# Side-chain preferences of a nanobody against a cupin domain protein

The target is a cupin type-2 domain-containing protein from Pseudomonadota. The site addressed here is formed mainly by a strand, a loop and a short acidic helix near the end of the chain, together with a loop near its beginning.

Target sequence: MKITRNGTASKAGPADYFTGTVRIDGPFSAEAPARAAGATVTFEPGARTNWHTHPLGQTLIVTQGVGWTQCEGGPKAEIRAGDIVWCPCQRRHWHGATATTAMTHIAVAEVLDGTAVTWMEPVADEDYLADLSD

Starting nanobody: DVQLVESGGGLVQAGGSLRLSCAASGFTVGSDYMYWGRQAPGKGREWVSGIFPKSGPTAYASSVKGRFTISRDNAKNTLYLQMNNLKPEDTALYYCARLKIGPRQRRYWGQGTQVTVSS

Modelled complex:
Amino acid sequence: MKITRNGTASKAGPADYFTGTVRIDGPFSAEAPARAAGATVTFEPGARTNWHTHPLGQTLIVTQGVGWTQCEGGPKAEIRAGDIVWCPCQRRHWHGATATTAMTHIAVAEVLDGTAVTWMEPVADEDYLADLSD
Amino acid sequence: DVQLVESGGGLVQAGGSLRLSCAASGFTVGSDYMYWGRQAPGKGREWVSGIFPKSGPTAYASSVKGRFTISRDNAKNTLYLQMNNLKPEDTALYYCARLKIGPRQRRYWGQGTQVTVSS
């Protein structure tokens, strides 16, 4: 049994892949043949990921606060503590905090052939600040 | 001030190749995120390929990976998309885009160049 402790040394989210202030805690990865990997990610208000895809999708488990998410081609949606979010395989999406509230989620994705994520461009302000689904 | 002008589109047979160019002015093409998108008639916009600033990595949509190559020439301030093994489903208006680096992340588009792939 492996216990990954949260609350140890934090890492800043890389500026190439995130807008705003992001903290990453408790990275974990499964032992082969399992391929799940993830971490706890905390977004300060205004902070978000770049657009990105996952070859095998991504599950977000929101643990605190209120955030936003969007799949390409769909509306921006609100997510909050207690929500479980599924981001489909190979679908471009992003997620982060709202403009005024922080958000923390656990992210889980699967590694396929050495890759769990493909990072793309930052989320432009007009997408980030768009109205929630009408 | 900021302009993005695409060229190099046209009619091509399936299996053929085209090279698109995006001439940029009003900013340095190597300093921002640059990407190609496309829009087929009656469909939404689709991200095709992007390149990170400062000789950063490239990324591709799964539908074009292995067939398309994004590049840039900083001396000419121009972004390119080499398209090989073209398929009828690649038919679309292709446009380049810039995402400005900085506190305000504003996107800029070109007008696009039409690519039509006949079977």
């Amino acid at each position: 049994m492996k216990i990954t402790r949260n609350g140890t040394a934090s890492k800043a989210g890389p500026a190439d892949y995130f807008t705003g202030t992001v903290r990453i805690d408790g990275p974990f990865s499964a032992e082969a043949p399992a391929r799940a990997a993830g971490a706890t990610v905390t977004f300060e208000p205004g902070a978000r990921t770049n657009w990105h895809t996952h070859p095998l999708g991504q599950t977000l488990i929101v643990t605190q606060g209120v955030g936003w998410t969007q799949c390409e081609g769909g509306p921006k949606a609100e997510i909050r503590a207690g929500d479980i979010v599924w981001c489909p395989c190979q679908r471009r999406h992003w997620h982060g905090a709202t403009a005024t509230t922080a958000m923390t989620h656990i992210a889980v994705a699967e590694v396929l052939d050495g890759t769990a994520v493909t990072w793309m461009e930052p989320v432009a302000d007009e997408d980030y600040l768009a109205d929630l689904s009408d | 001030d900021v302009q993005l002008v695409e060229s190099g589109g046209g009619l091509v047979q399936a299996g053929g190749s085209l090279r698109l160019s995006c001439a940029a002015s009003g900013f340095t093409v190597g300093s921002d995120y640059m990407y190609w998108g496309r829009q087929a008639p009656g469909k939404g916009r689709e991200w095709v390929s992007g390149i990170f600033p400062k000789s950063g990595p490239t990324a591709y949509a799964s539908s074009v990976k292995g067939r398309f190559t994004i590049s840039r020439d900083n001396a000419k301030n121009t972004l390119y998309l080499q398209m090989n093994n073209l398929k009828p489903e690649d038919t679309a208006l292709y446009y380049c885009a810039r995402l400005k680096i900085g506190p305000r992340q504003r996107r800029y588009w070109g007008q696009g160049t039409q690519v039509t792939v006949s079977s």

All structures and binding outcomes described here are predicted by computation rather than measured. Residues are numbered sequentially along each chain, not by an antibody scheme.

In the starting design, the binder's Tyr33, Tyr35, Trp47 and Phe52 gather around the target strand, with framework residue Trp47 hydrogen bonding to target Glu121. The binder's CDR3 follows the target from Pro122 to Asp127. Each variant is made from, and compared with, the best design so far, called the incumbent.

## 1. Phe52 to Pro and Leu99 to Val

Mutating Phe52 to Pro in CDR2 and Leu99 to Val in CDR3 gives a variant that scores above the start and becomes the incumbent. Pro52 gives up the ring's packing on target Tyr17, Trp119 and Met120, while Val99 keeps target Pro122 and exchanges Ala124 for Glu121. Binder Tyr33 loses its hydrogen bond to the target's Asp16 backbone but reaches Met120. The binder may settle better against the strand, though neither mutation can be credited alone.

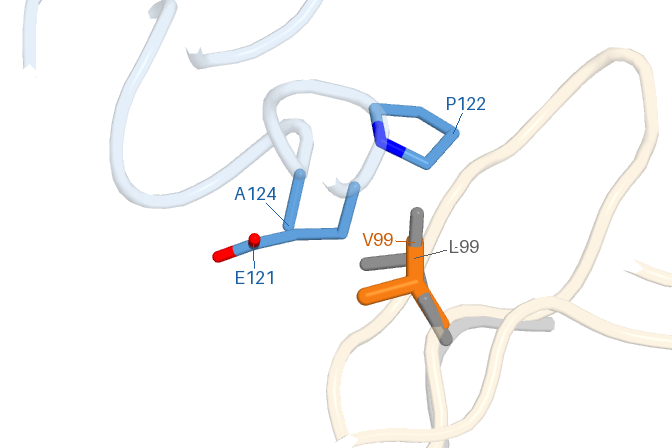
Leu99 to Val beside target Glu121, Pro122 and Ala124, with the old side chain gray, the new one orange and target residues blue. Here and below, any dashes link polar atoms that lie close in one sampled model; the text goes by what most predictions agree on, which may be fewer bonds.

## 2. Gln105 to Val

Gln105 to Val, in CDR3, scores above the incumbent and is carried forward. Valine loses glutamine's hydrogen bond to target Thr19 but preserves the backbone pairing with Asp125. It now rests against target Ala124, as does binder Arg107, suggesting that a compact nonpolar residue helps CDR3 fit this loop.

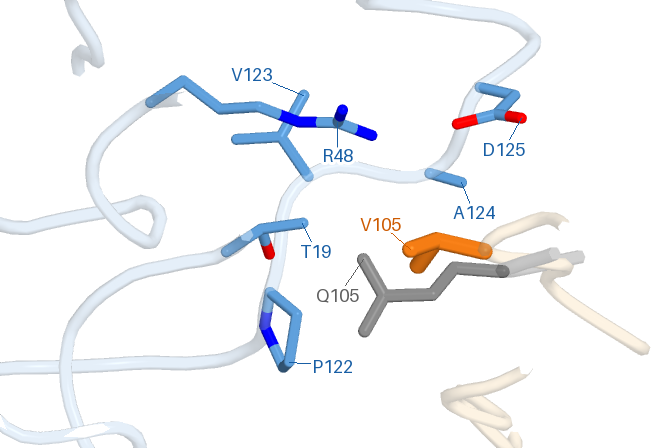
Gln105 to Val among target Thr19, Arg48 and Pro122 through Asp125.

## 3. Arg107 to Met

With Arg107 to Met in CDR3, the design scores far below the incumbent. Arginine lies against target Ala124 and forms salt bridges with Glu126 and Asp127. The variant cannot be placed reliably on the target, plausibly in part because neutral methionine offers the acidic helix no countercharge.

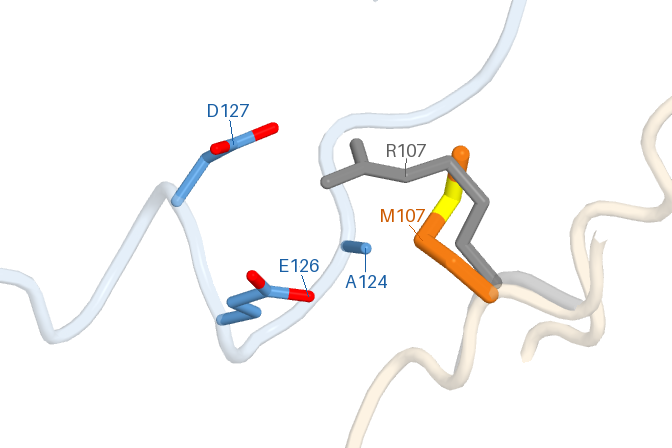
Arg107 to Met, laid onto the earlier pose, near target Ala124, Glu126 and Asp127.

## 4. Tyr33 to Leu and Arg104 to Thr

Tyr33 to Leu in CDR1, combined with Arg104 to Thr in CDR3, scores far below the incumbent. Tyrosine spans target Met120, Glu121 and Pro122, whereas leucine reaches only Glu121, and the binder shifts. Position 104 only grazes target Asp125 in either form, so the lost ring is the likelier cause.

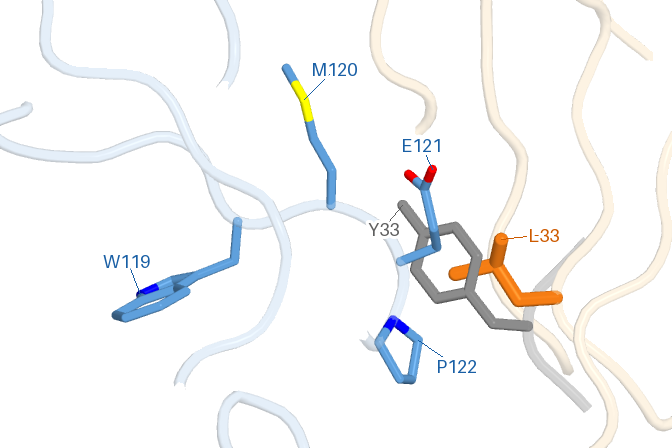
Tyr33 to Leu against target Trp119 through Pro122.

## 5. Val105 to Ser and Arg107 to Glu

The variant carrying Val105 to Ser and Arg107 to Glu scores far below the incumbent. No dependable binding arrangement emerges. Serine offers less nonpolar surface to target Ala124, and glutamate would be expected to repel Glu126 and Asp127, arginine's former partners. Either could contribute.

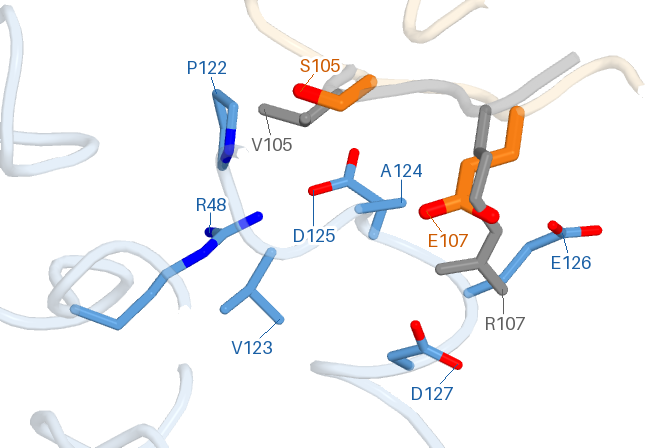
Val105 to Ser and Arg107 to Glu, with target Arg48 and Pro122 through Asp127.

## 6. Tyr33 to Asn and Val105 to Asn

Together, Tyr33 to Asn and Val105 to Asn score far below the incumbent. The binder's placement becomes uncertain, so new contacts cannot be assigned. Small polar amides are probably poor substitutes for the ring lying across target Met120 to Pro122 and the valine against Ala124.

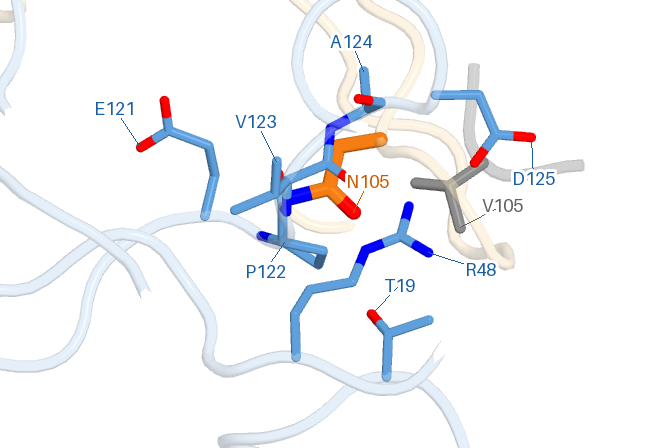
Val105 to Asn, superimposed on the earlier pose, with target Thr19, Arg48 and Glu121 through Asp125.

## 7. Arg104 to Lys and Val105 to Leu

Pairing Arg104 to Lys with Val105 to Leu yields a design that scores far below the incumbent. Position 104 remains marginal to the interface. Leu105 retains backbone bonding to target Asp125 but leans on Thr19 instead of Ala124, while binder Ile101 and Arg107 lose their packing on target Pro122 and Ala124, respectively. The longer leucine may unsettle its CDR3 neighbours.

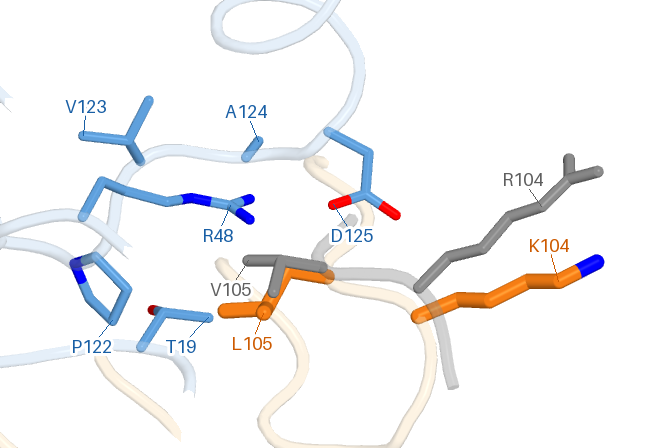
Val105 to Leu and Arg104 to Lys near target Thr19, Arg48 and Pro122 through Asp125.

## 8. Tyr35 to Arg and Arg104 to Tyr

Tyr35 to Arg in CDR1, made with Arg104 to Tyr, scores far below the incumbent. Arg35 replaces packing on target Glu121 with a salt bridge, and Tyr104 settles against target Asp125. However, Arg35 also approaches the target's Arg92, and repulsion between these like charges may outweigh the gains.

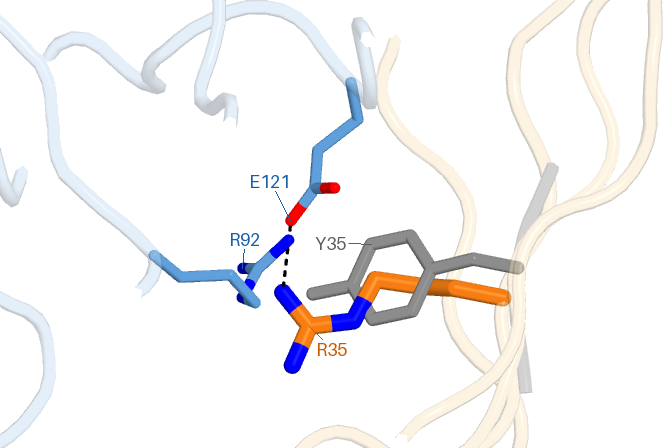
Tyr35 to Arg beside target Arg92 and Glu121.

## 9. Ile101 to Lys and Arg106 to Leu

The CDR3 mutations Ile101 to Lys and Arg106 to Leu score above the incumbent, and both are kept. Lysine maintains isoleucine's contact with target Pro122, adds packing on Thr19 and hydrogen bonds to the backbone of Ala15 and Phe18. Its long chain and terminal amine suit such backbone carbonyls. Arg106 only brushes target Ala124 and Leu106 makes no lasting contact, so lysine is the more plausible contributor, although this variant does not isolate it.

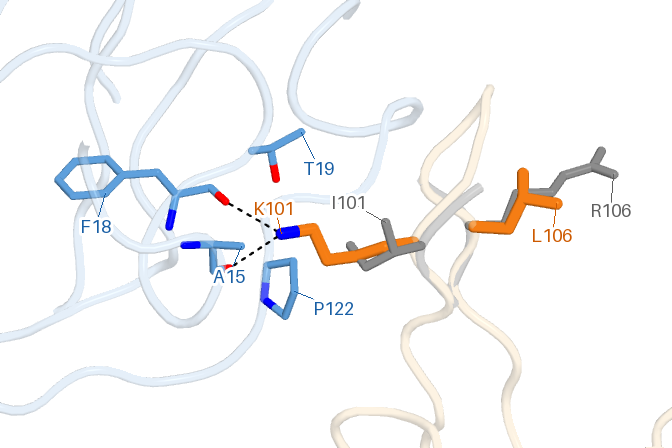
Ile101 to Lys and Arg106 to Leu, with target Ala15, Phe18, Thr19 and Pro122.

## 10. Tyr33 to Met and Lys101 to Met

With Tyr33 to Met and Lys101 to Met, the variant scores below the incumbent. Met33 holds target Glu121 and Pro122 but misses Met120. Met101 touches only target Pro122 and has no amine to bond with the Ala15 and Phe18 backbone. Both losses may matter.

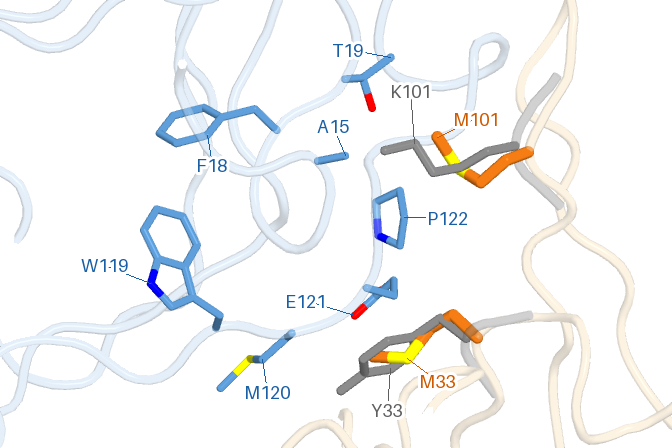
Tyr33 to Met and Lys101 to Met among target Ala15, Phe18, Thr19 and Trp119 through Pro122.

## 11. Val99 to Pro and Val105 to Tyr

Val99 to Pro plus Val105 to Tyr scores far below the incumbent. Pro99 loses target Pro122, and Tyr105 keeps none of valine's hold on Ala124 and Asp125. The binder moves, breaking Lys101's hydrogen bonds, while its Pro57, Ser62 and Lys100 meet target Tyr17, Gln90 and Glu126, respectively. Proline's rigidity, tyrosine's bulk or both may displace CDR3.

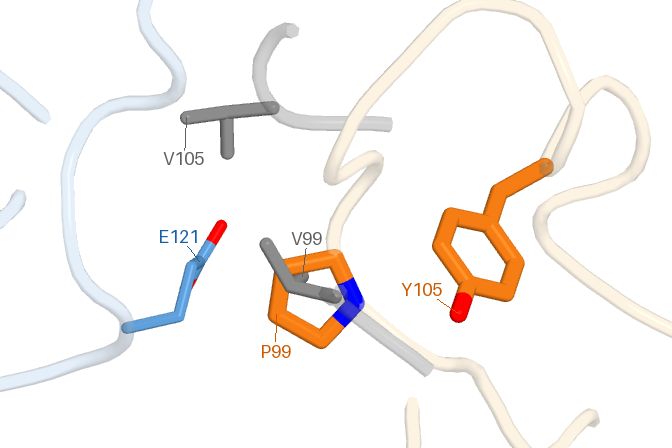
Val105 to Tyr and Val99 to Pro near target Glu121, with the old binder laid onto the new pose.

## 12. Tyr35 to Lys and Arg107 to His

Combining Tyr35 to Lys with Arg107 to His gives a variant that scores below the incumbent. Lys35 still packs against target Glu121 and adds a salt bridge to it. His107, shorter and mostly neutral, retains target Ala124 but loses the bridges to Glu126 and Asp127. The new charge pair, even with extra CDR3 packing on target Val123 and Asp125, apparently fails to compensate.

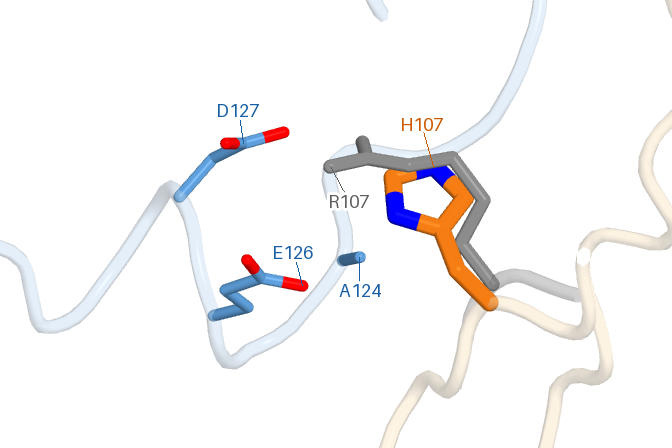
Arg107 to His beside target Ala124, Glu126 and Asp127.

## 13. Lys101 to Leu

On its own, Lys101 to Leu scores below the incumbent. Leucine preserves contact with target Pro122 but forfeits Thr19 and the hydrogen bonds to Ala15 and Phe18. This single mutation supports the inference that lysine's reach and polar tip add something that nonpolar packing does not.

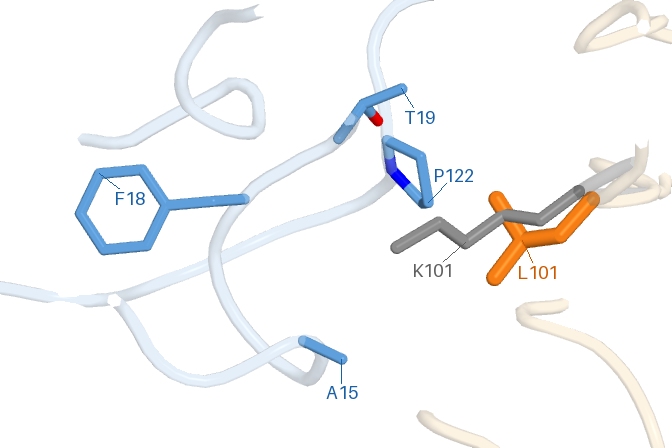
Lys101 to Leu with target Ala15, Phe18, Thr19 and Pro122.

## 14. Val99 to Met

Val99 to Met scores about level with the incumbent, which is retained. Methionine keeps target Glu121 and Pro122 and extends to Ala124, while binder Arg104 and Val105 gain packing on target Asp125 and Val123. The position seems to have room for a flexible chain, but the added contacts bring no predicted benefit.

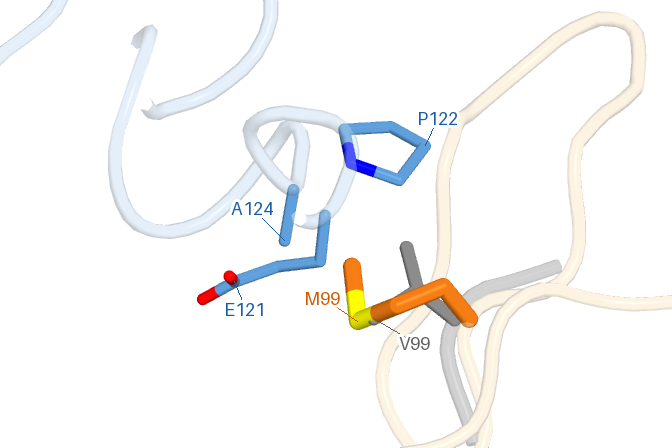
Val99 to Met against target Glu121, Pro122 and Ala124.

## 15. Ala59 to Tyr and Val99 to Leu

Ala59 to Tyr in CDR2, together with Val99 to Leu, scores far below the incumbent. Alanine skims target Thr118 to Met120, whereas tyrosine rests on Thr118. Leu99 keeps valine's partners, and neighbouring CDR3 residues gain packing. These contacts do not explain the drop.

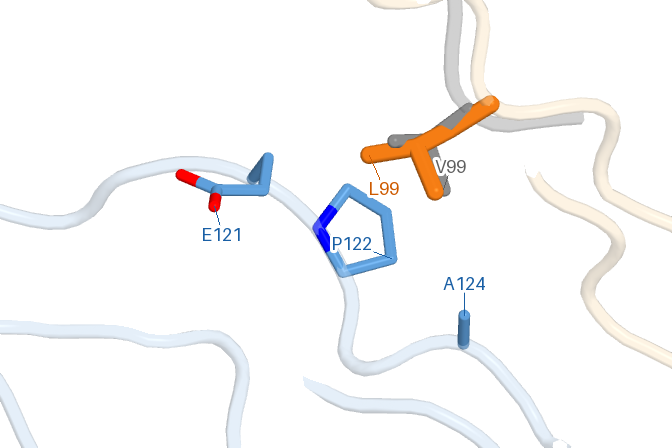
Val99 to Leu beside target Glu121, Pro122 and Ala124.

## 16. Arg107 to Ile

The single mutation Arg107 to Ile scores below the incumbent. Packing on target Ala124 survives, but the salt bridges to Glu126 and Asp127 disappear. This points to the value of the charge, while leaving unexplained why methionine fares worse than isoleucine.

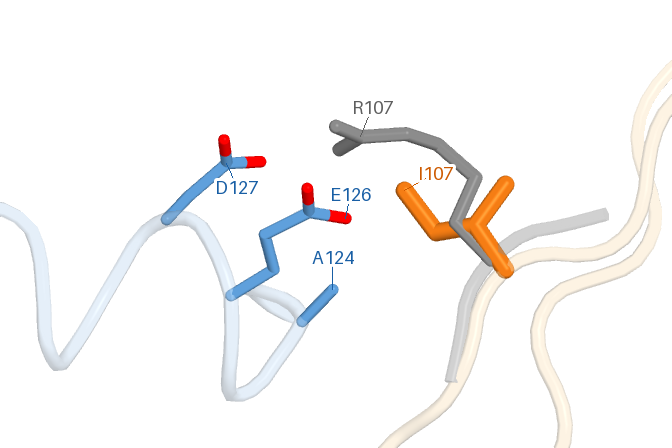
Arg107 to Ile near target Ala124, Glu126 and Asp127.

## 17. Tyr33 to Thr

Mutating Tyr33 to Thr produces a variant that scores below the incumbent. Threonine contacts target Glu121 and Pro122 but, like leucine and methionine here, misses Met120. The broad aromatic ring appears better suited to covering this stretch.

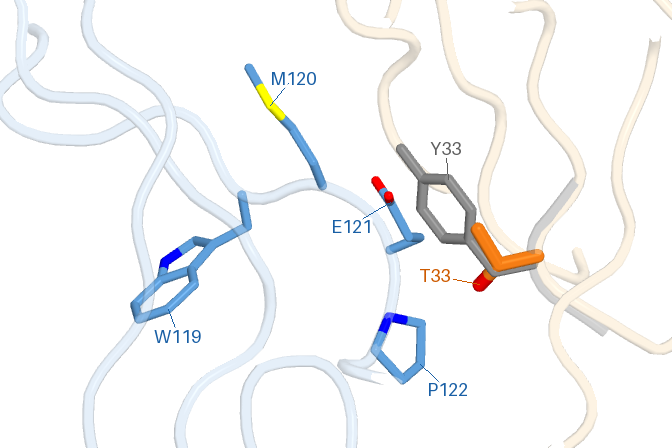
Tyr33 to Thr against target Trp119 through Pro122.

## What the target wants from a binder

The best design overall is variant 9, which scores far above the start and has a confidently predicted interface. It carries Phe52 to Pro, Leu99 to Val, Ile101 to Lys, Gln105 to Val and Arg106 to Leu.

Final nanobody: DVQLVESGGGLVQAGGSLRLSCAASGFTVGSDYMYWGRQAPGKGREWVSGIPPKSGPTAYASSVKGRFTISRDNAKNTLYLQMNNLKPEDTALYYCARVKKGPRVLRYWGQGTQVTVSS

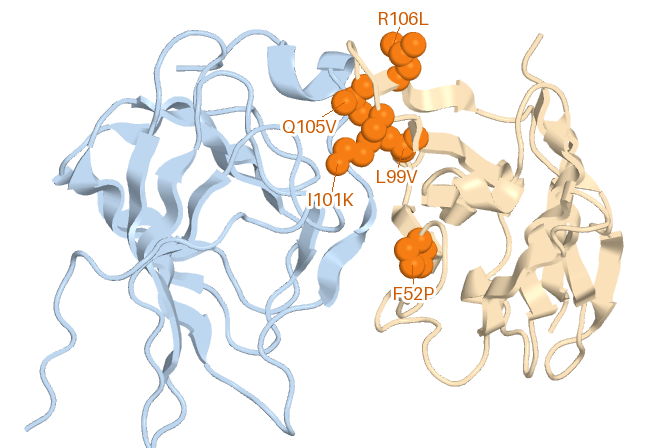
The final complex, with the target pale blue, the binder pale orange and side chains that differ from the start as orange spheres.

The predictions favor packing along the target's Met120 to Ala124, flanked by long, positively charged side chains. On the binder, Tyr33 covers target Met120 to Pro122, Tyr35 meets Glu121, and Trp47, which is never varied, contacts Arg92, Met120 and Glu121. Binder position 99 accepts valine or methionine, while 105 does best with compact valine against target Ala124 and its backbone paired with Asp125. At the flanks, binder Lys101 reaches the target backbone at Ala15 and Phe18, and binder Arg107 pairs with target Glu126 and Asp127.

The predictions disfavor removing the charge at binder position 101 or 107, or the ring at 33. Polar or larger residues at 105, positive charge at 35, proline at 99 and tyrosine at 59 also look unfavorable, although that evidence comes mostly from paired mutations and is less certain.